Mutating an antibody Fv against a Delftia replication region DNA-binding domain

The target was the replication region DNA-binding N-terminal protein from Delftia, possibly just one domain of it.

Target sequence: MSRPDELSKQQEEASQKNDESIIEAFKKLEAEVGPGRRLPTVETVASMSGVARNTVRNRDWALKRLKHIKEAYKAARVGKDIAAGAESQPTPAQLVTALQEQVDGLLRQNAMLYEEVLYLRKLVATKDLELDELRSSRELSGNVRYLR

Starting Fv: VH: QVQLQQSDAELVKPGASVKISCKASGYTFTDFPMHWAKQKPEQGLEWIGYIDPSDGLTKYNEKFKGKATLTADKSSSTAYMQLNSLTSEDSAVYFCKRFGVDHWGQGTTLTVSS VL: DIQMTQSPASLSVSVGETVTITCRASENIDDDLAWYQQKQGKSPQLLVYAADILGDGVPSRFSGSGSGTQYSLKINSLQSEDFGSYYCQHLSSTQLTFGGGTRLEIK

All structures and binding effects here were computed, and none was measured. H: and L: mark the binder's heavy and light chains, each numbered sequentially rather than by an antibody scheme. The parent is the best design at that point.

The starting design sat mostly on its light chain. CDR-L1 met the target helix beginning near Val42, and its aspartates paired with target Arg53, Arg57 and Lys70. CDR-L2 and nearby framework ran along the target helix from Lys70 to Lys80. L:Tyr49, L:Leu91 and H:Val101 gathered around Leu39 in a target loop.

1. L:D30L changed a CDR-L1 aspartate that lay against target Val42 and formed salt bridges with Arg53 and Arg57. The prediction was that it weakened binding, so the parent stayed. The mutant could not be placed on the target with confidence. Leucine might suit a valine neighbor, but it offers arginines no countercharge, which was probably the greater loss.

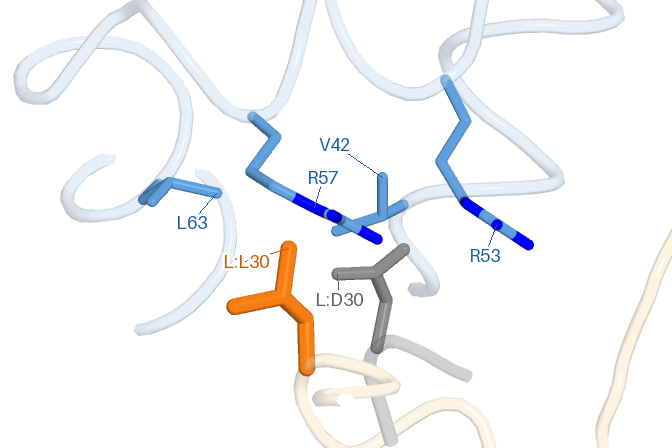
L:D30L near target Val42, Arg53 and Arg57, with the old side chain gray, the new one orange and target residues blue. These views use one predicted model apiece and draw its polar contacts as dashes; the text follows the consensus of the predictions, so the two can differ.

2. L:Q95R replaced a CDR-L3 glutamine that had no consistent contact with the target. In terms of predicted binding, it was neither a gain nor a loss, and it was not kept. The arginine found no lasting partner either, so its charge presumably sat too far away to matter.

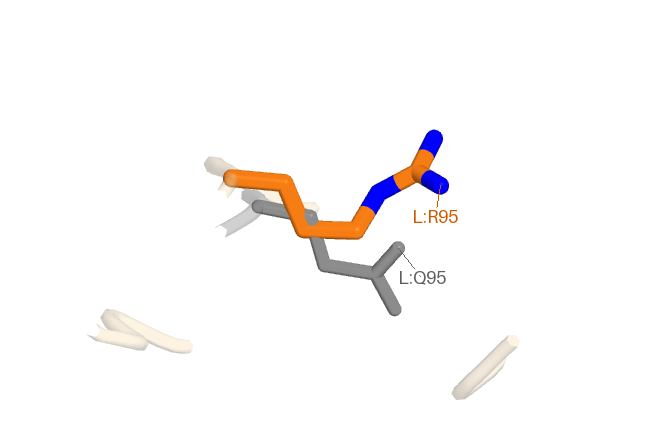
L:Q95R, with no target residue near enough to draw.

3. H:G100M added a side chain to a CDR-H3 glycine that did not reliably touch the target. With it, the modelled binder held the target more firmly, and this became the parent. H:Met100 rested against target Arg38 and Thr44 and made a backbone-to-backbone hydrogen bond with Leu39. Next door, H:Val101 moved from target Leu39 to Gly36 and Arg38. L:Asp32 lost its hydrogen bond to target Thr41, and L:Asp52 its salt bridge to Lys70. The flexible, nonpolar methionine likely filled unused space and settled CDR-H3 against the target loop, outweighing those losses.

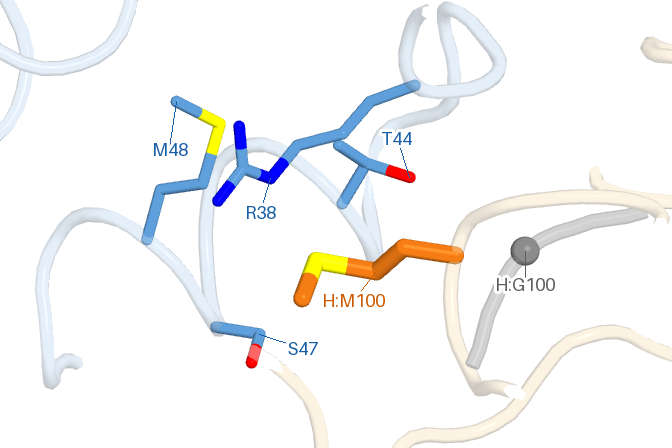
H:G100M near target Arg38, Thr44, Ser47 and Met48, with the old binder laid onto the new pose.

4. L:D32Q + L:I53W changed both CDR-L1 and CDR-L2. L:Asp32 had nestled against target Thr41, Val42 and Glu43, hydrogen bonded to the backbone of the latter two and paired with Arg53. L:Ile53 had lain across target Lys70, Tyr73 and Lys74. Predicted affinity fell sharply, and the pair was dropped. No reliable binding pose emerged. Glutamine may have spoiled the backbone bonds, or tryptophan may have crowded the helix, but their effects could not be separated.

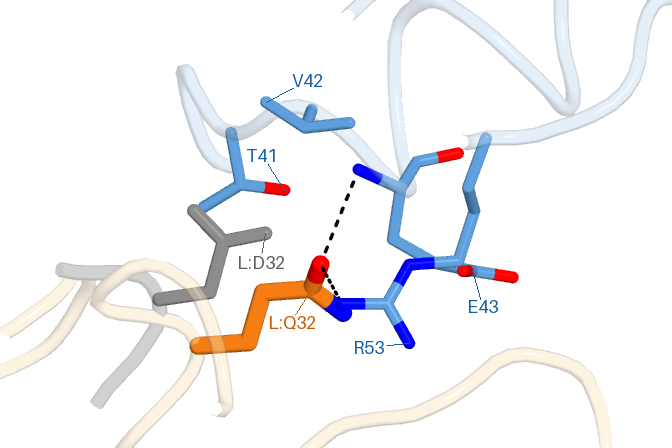
L:D32Q, one mutation of the pair, near target Thr41, Val42, Glu43 and Arg53.

5. H:F32Y added a hydroxyl to the CDR-H1 ring that leaned on target Arg38. Binding was predicted to weaken, so the parent stood. The tyrosine instead lay against target Arg37 and hydrogen bonded to its backbone. H:Met100 and H:Val101 both lost Arg38, and the methionine's backbone bond to target Leu39 disappeared. The new bond apparently came at the expense of a better arrangement around Arg38.

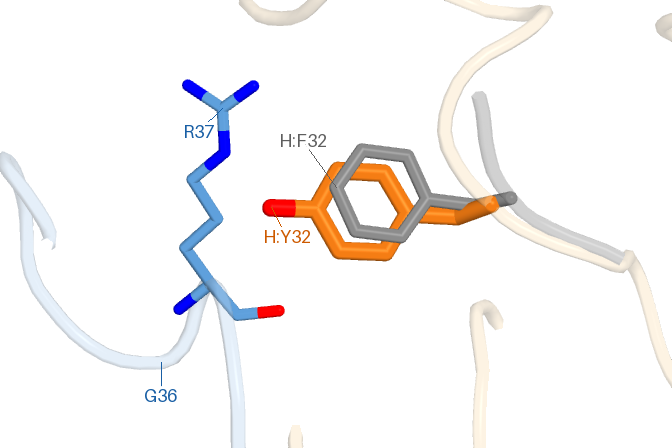
H:F32Y near target Gly36 and Arg37, with the old binder laid onto the new pose.

6. L:N28I replaced a CDR-L1 asparagine that only grazed target Arg57. For computed binding this was a step backward, and it was discarded. Isoleucine just brushed target Arg53 and Arg57. L:Ala50 gained packing on target Pro40 and L:Asp52 regained Lys70, but H:Met100 and L:Asp32 lost their bonds to the backbone of target Leu39 and Val42, respectively. H:Val101 also left Arg38. A branched hydrophobe may suit this charged edge poorly, though the local contacts did not explain the distant changes.

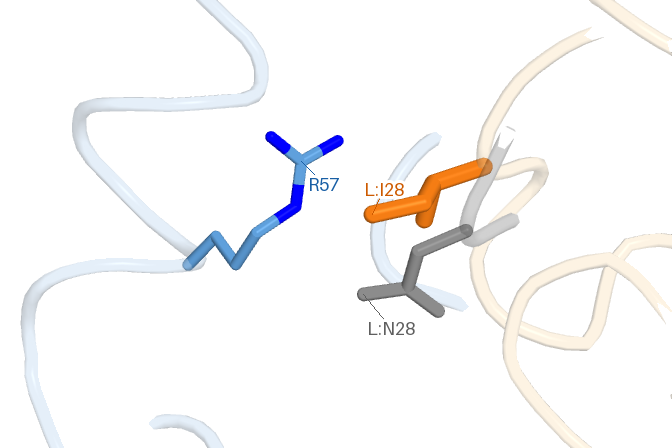
L:N28I beside target Arg57.

7. H:M100D put a short acid in place of the methionine that touched target Arg38, Thr44 and the Leu39 backbone. The mutant held the target less firmly in the model, so methionine stayed. Aspartate only skimmed target Arg37, forming no salt bridge, and H:Val101 lost Arg38. Since glycine had also done worse than methionine, this site seemed to need reach and nonpolar surface, despite the arginines nearby.

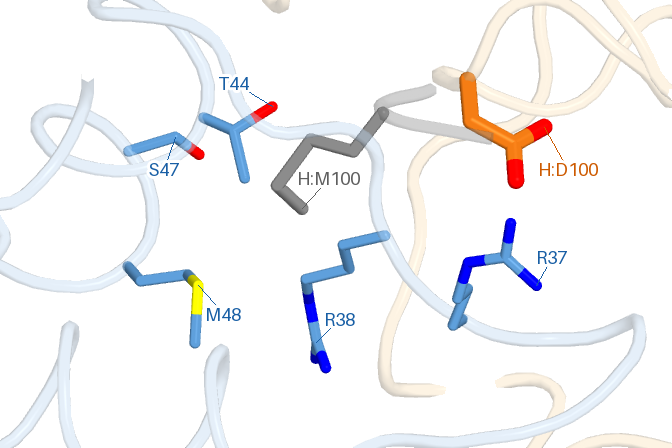
H:M100D among target Arg37, Arg38, Thr44, Ser47 and Met48.

8. H:F32W enlarged the ring that rested on target Arg38. Predicted affinity went down, and phenylalanine was retained. Tryptophan still touched Arg38, but H:Val101 lost both that residue and target Gly36. Tyrosine had also cost the valine its Arg38 contact, suggesting that anything larger than phenylalanine disturbed the neighboring CDR-H3 packing.

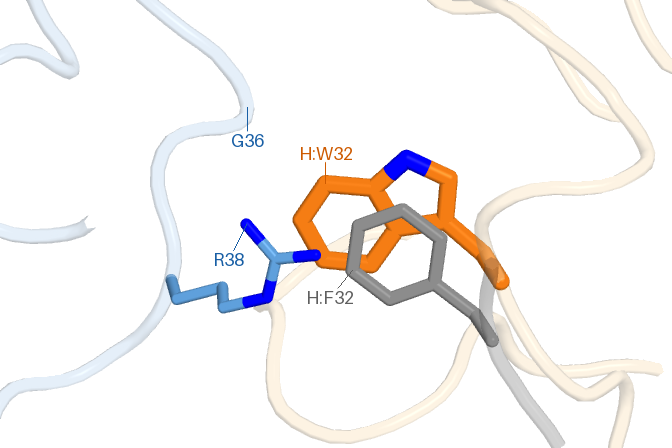
H:F32W near target Gly36 and Arg38.

9. L:G55Q + L:L91G added a side chain in CDR-L2 and removed one in CDR-L3. L:Gly55 had hydrogen bonded through its backbone to target Arg77, while L:Leu91 by now only brushed target Leu39, Thr41, Glu43 and Arg53. The pair was predicted to strengthen binding, and both were carried forward. L:Gln55 kept the backbone bond, L:Gly91 lightly touched target Glu43, and L:Ser92 newly packed against that glutamate. Removing the leucine may have let CDR-L3 settle closer, but neither mutation was tried alone, so neither could take the credit.

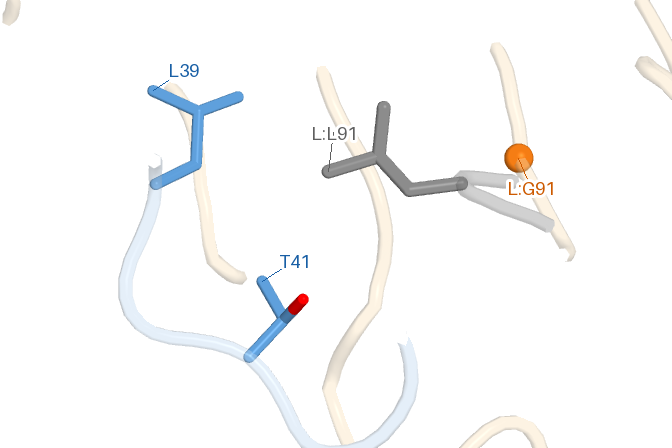
L:L91G, one mutation of the pair, near target Leu39 and Thr41.

10. H:D55N neutralized a CDR-H2 aspartate with no persistent target contact. In modelled binding it improved on the parent and replaced it. Asparagine stayed clear of the target too, but H:Phe99 now packed against target Glu43, and the L:Asn28 backbone hydrogen bonded to Arg53. The effect was presumably indirect, and nothing at the mutated site explained it.

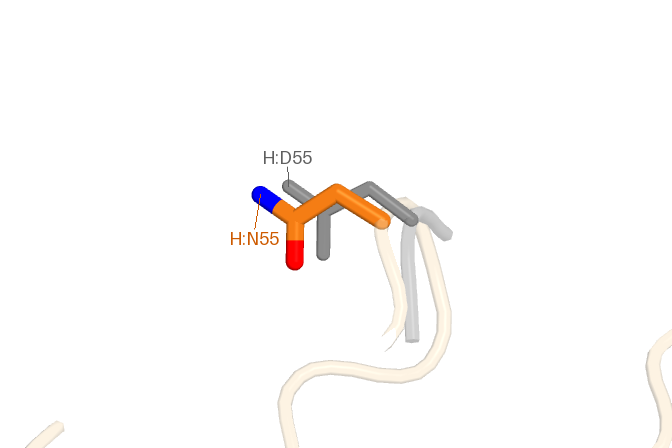
H:D55N, with no target residue within drawing range.

11. L:D32Y replaced the aspartate tucked against target Thr41, Val42 and Glu43, where it bonded to the backbone despite the nearby like charge of Glu43. The binder was predicted to hold the target far less firmly, and the mutation was rejected. No dependable pose was found. Backbone NH groups at the start of a helix welcome a short carboxylate, which a bulky ring cannot imitate. That reading also fitted the earlier mutant containing glutamine here.

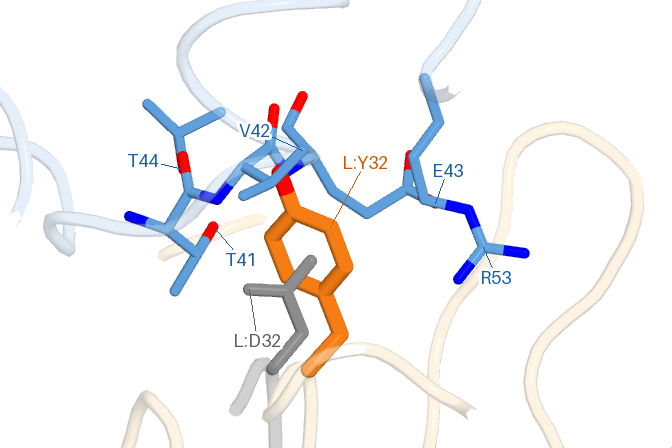
L:D32Y near target Thr41, Val42, Glu43, Thr44 and Arg53, with the mutant laid onto the parent's pose.

12. L:Q55W + L:H90Y introduced aromatics into CDR-L2 and CDR-L3. L:Gln55 had bonded to target Arg77 through its backbone, and L:His90 had only grazed Glu43. Computed affinity dropped, so neither was kept. L:Trp55 preserved the backbone bond, while L:Tyr90 packed against target Glu43 and hydrogen bonded to it. The contacts did not account for the decline, and either mutation could have been responsible.

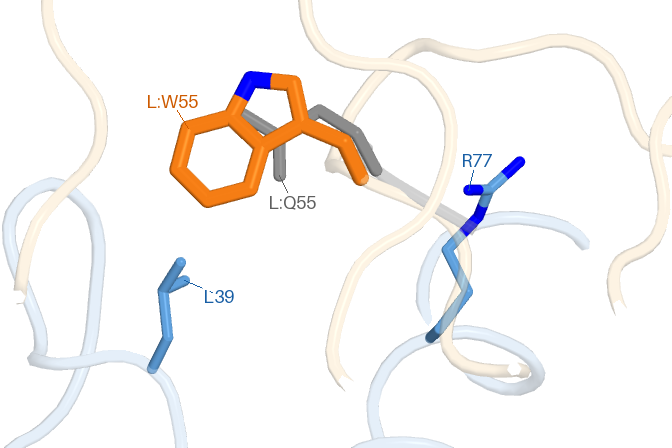
L:Q55W, one mutation of the pair, near target Leu39 and Arg77.

13. L:Y49L replaced the framework tyrosine that spanned target Leu39, Pro40 and Tyr73. It was predicted to weaken binding greatly, and tyrosine stayed. Leucine kept Leu39 and Pro40 but missed Tyr73. H:Phe99 also lost target Glu43, and L:Asp31 its salt bridge with Lys70. The ring probably bridged the target's loop and helix in a way the shorter side chain could not.

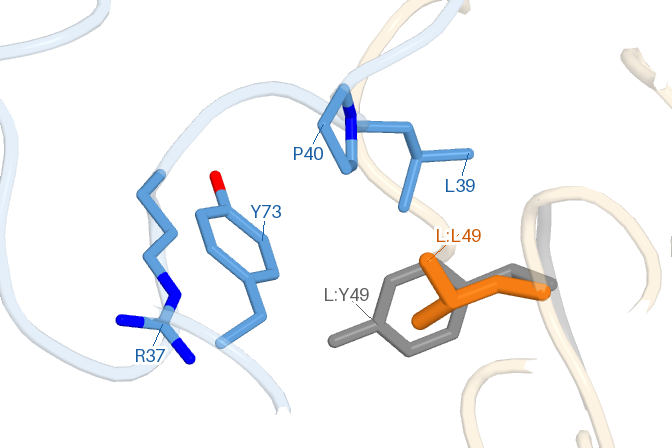
L:Y49L among target Arg37, Leu39, Pro40 and Tyr73.

14. L:A50Y enlarged a CDR-L2 alanine that lightly touched target Pro40, Thr41 and Lys70. For predicted binding it was a large step backward, and the parent remained. Tyrosine packed against those residues and made hydrogen bonds with the Pro40 backbone and Lys70, but the binder shifted. L:Asn28 gained a bond to target Arg57, and L:Asp56 paired with Arg77 while nearing the like-charged Asp81. On the heavy chain, H:Phe32 lost target Arg38, H:Phe99 lost Glu43 and H:Met100 lost its Leu39 backbone bond. The ring likely acted as a wedge, gaining local contacts while dislodging the heavy chain.

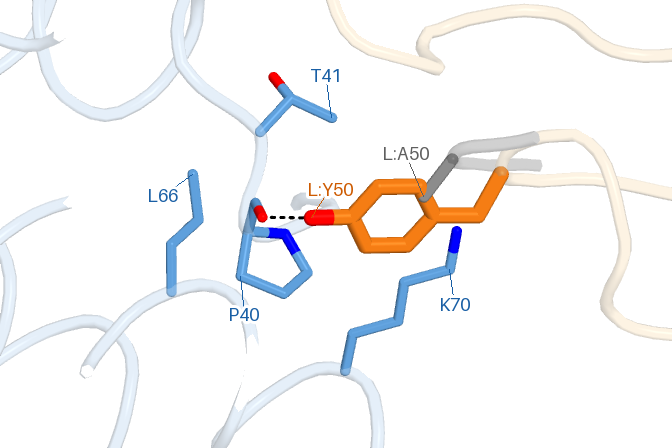
L:A50Y among target Pro40, Thr41, Leu66 and Lys70.

The best design overall was mutant 10, carrying H:D55N + H:G100M + L:G55Q + L:L91G. It was predicted to bind far better than the start, with moderate confidence in the modelled interface.

Final Fv: VH: QVQLQQSDAELVKPGASVKISCKASGYTFTDFPMHWAKQKPEQGLEWIGYIDPSNGLTKYNEKFKGKATLTADKSSSTAYMQLNSLTSEDSAVYFCKRFMVDHWGQGTTLTVSS VL: DIQMTQSPASLSVSVGETVTITCRASENIDDDLAWYQQKQGKSPQLLVYAADILQDGVPSRFSGSGSGTQYSLKINSLQSEDFGSYYCQHGSSTQLTFGGGTRLEIK

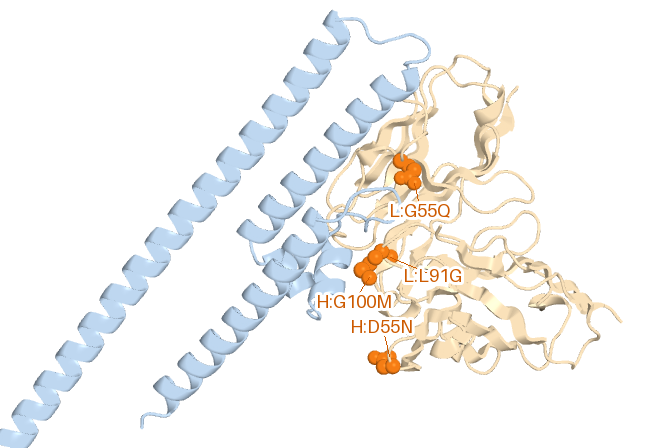
The final complex, with the target pale blue, the binder pale orange and side chains that differ from the start as orange spheres.

For this target, the predictions favored aspartate at L:30 against its Arg53 and Arg57, and aspartate at L:32 against the backbone of its Val42 and Glu43. They favored tyrosine at L:49 to span target Leu39, Pro40 and Tyr73, with a small residue beside it at L:50. Around target Arg38, they preferred a long nonpolar side chain at H:100 and phenylalanine at H:32, with H:Val101 packed alongside. L:Asp31, L:Asp52 and L:Asp56 met the lysines of the target's long helix, and L:Ile53 lay against it, though none was tested alone. The predictions argued against hydrophobes replacing L:Asn28 or L:Asp30, an acid at H:100, and extra bulk at L:32, L:50 or H:32, even where it brought a new hydrogen bond.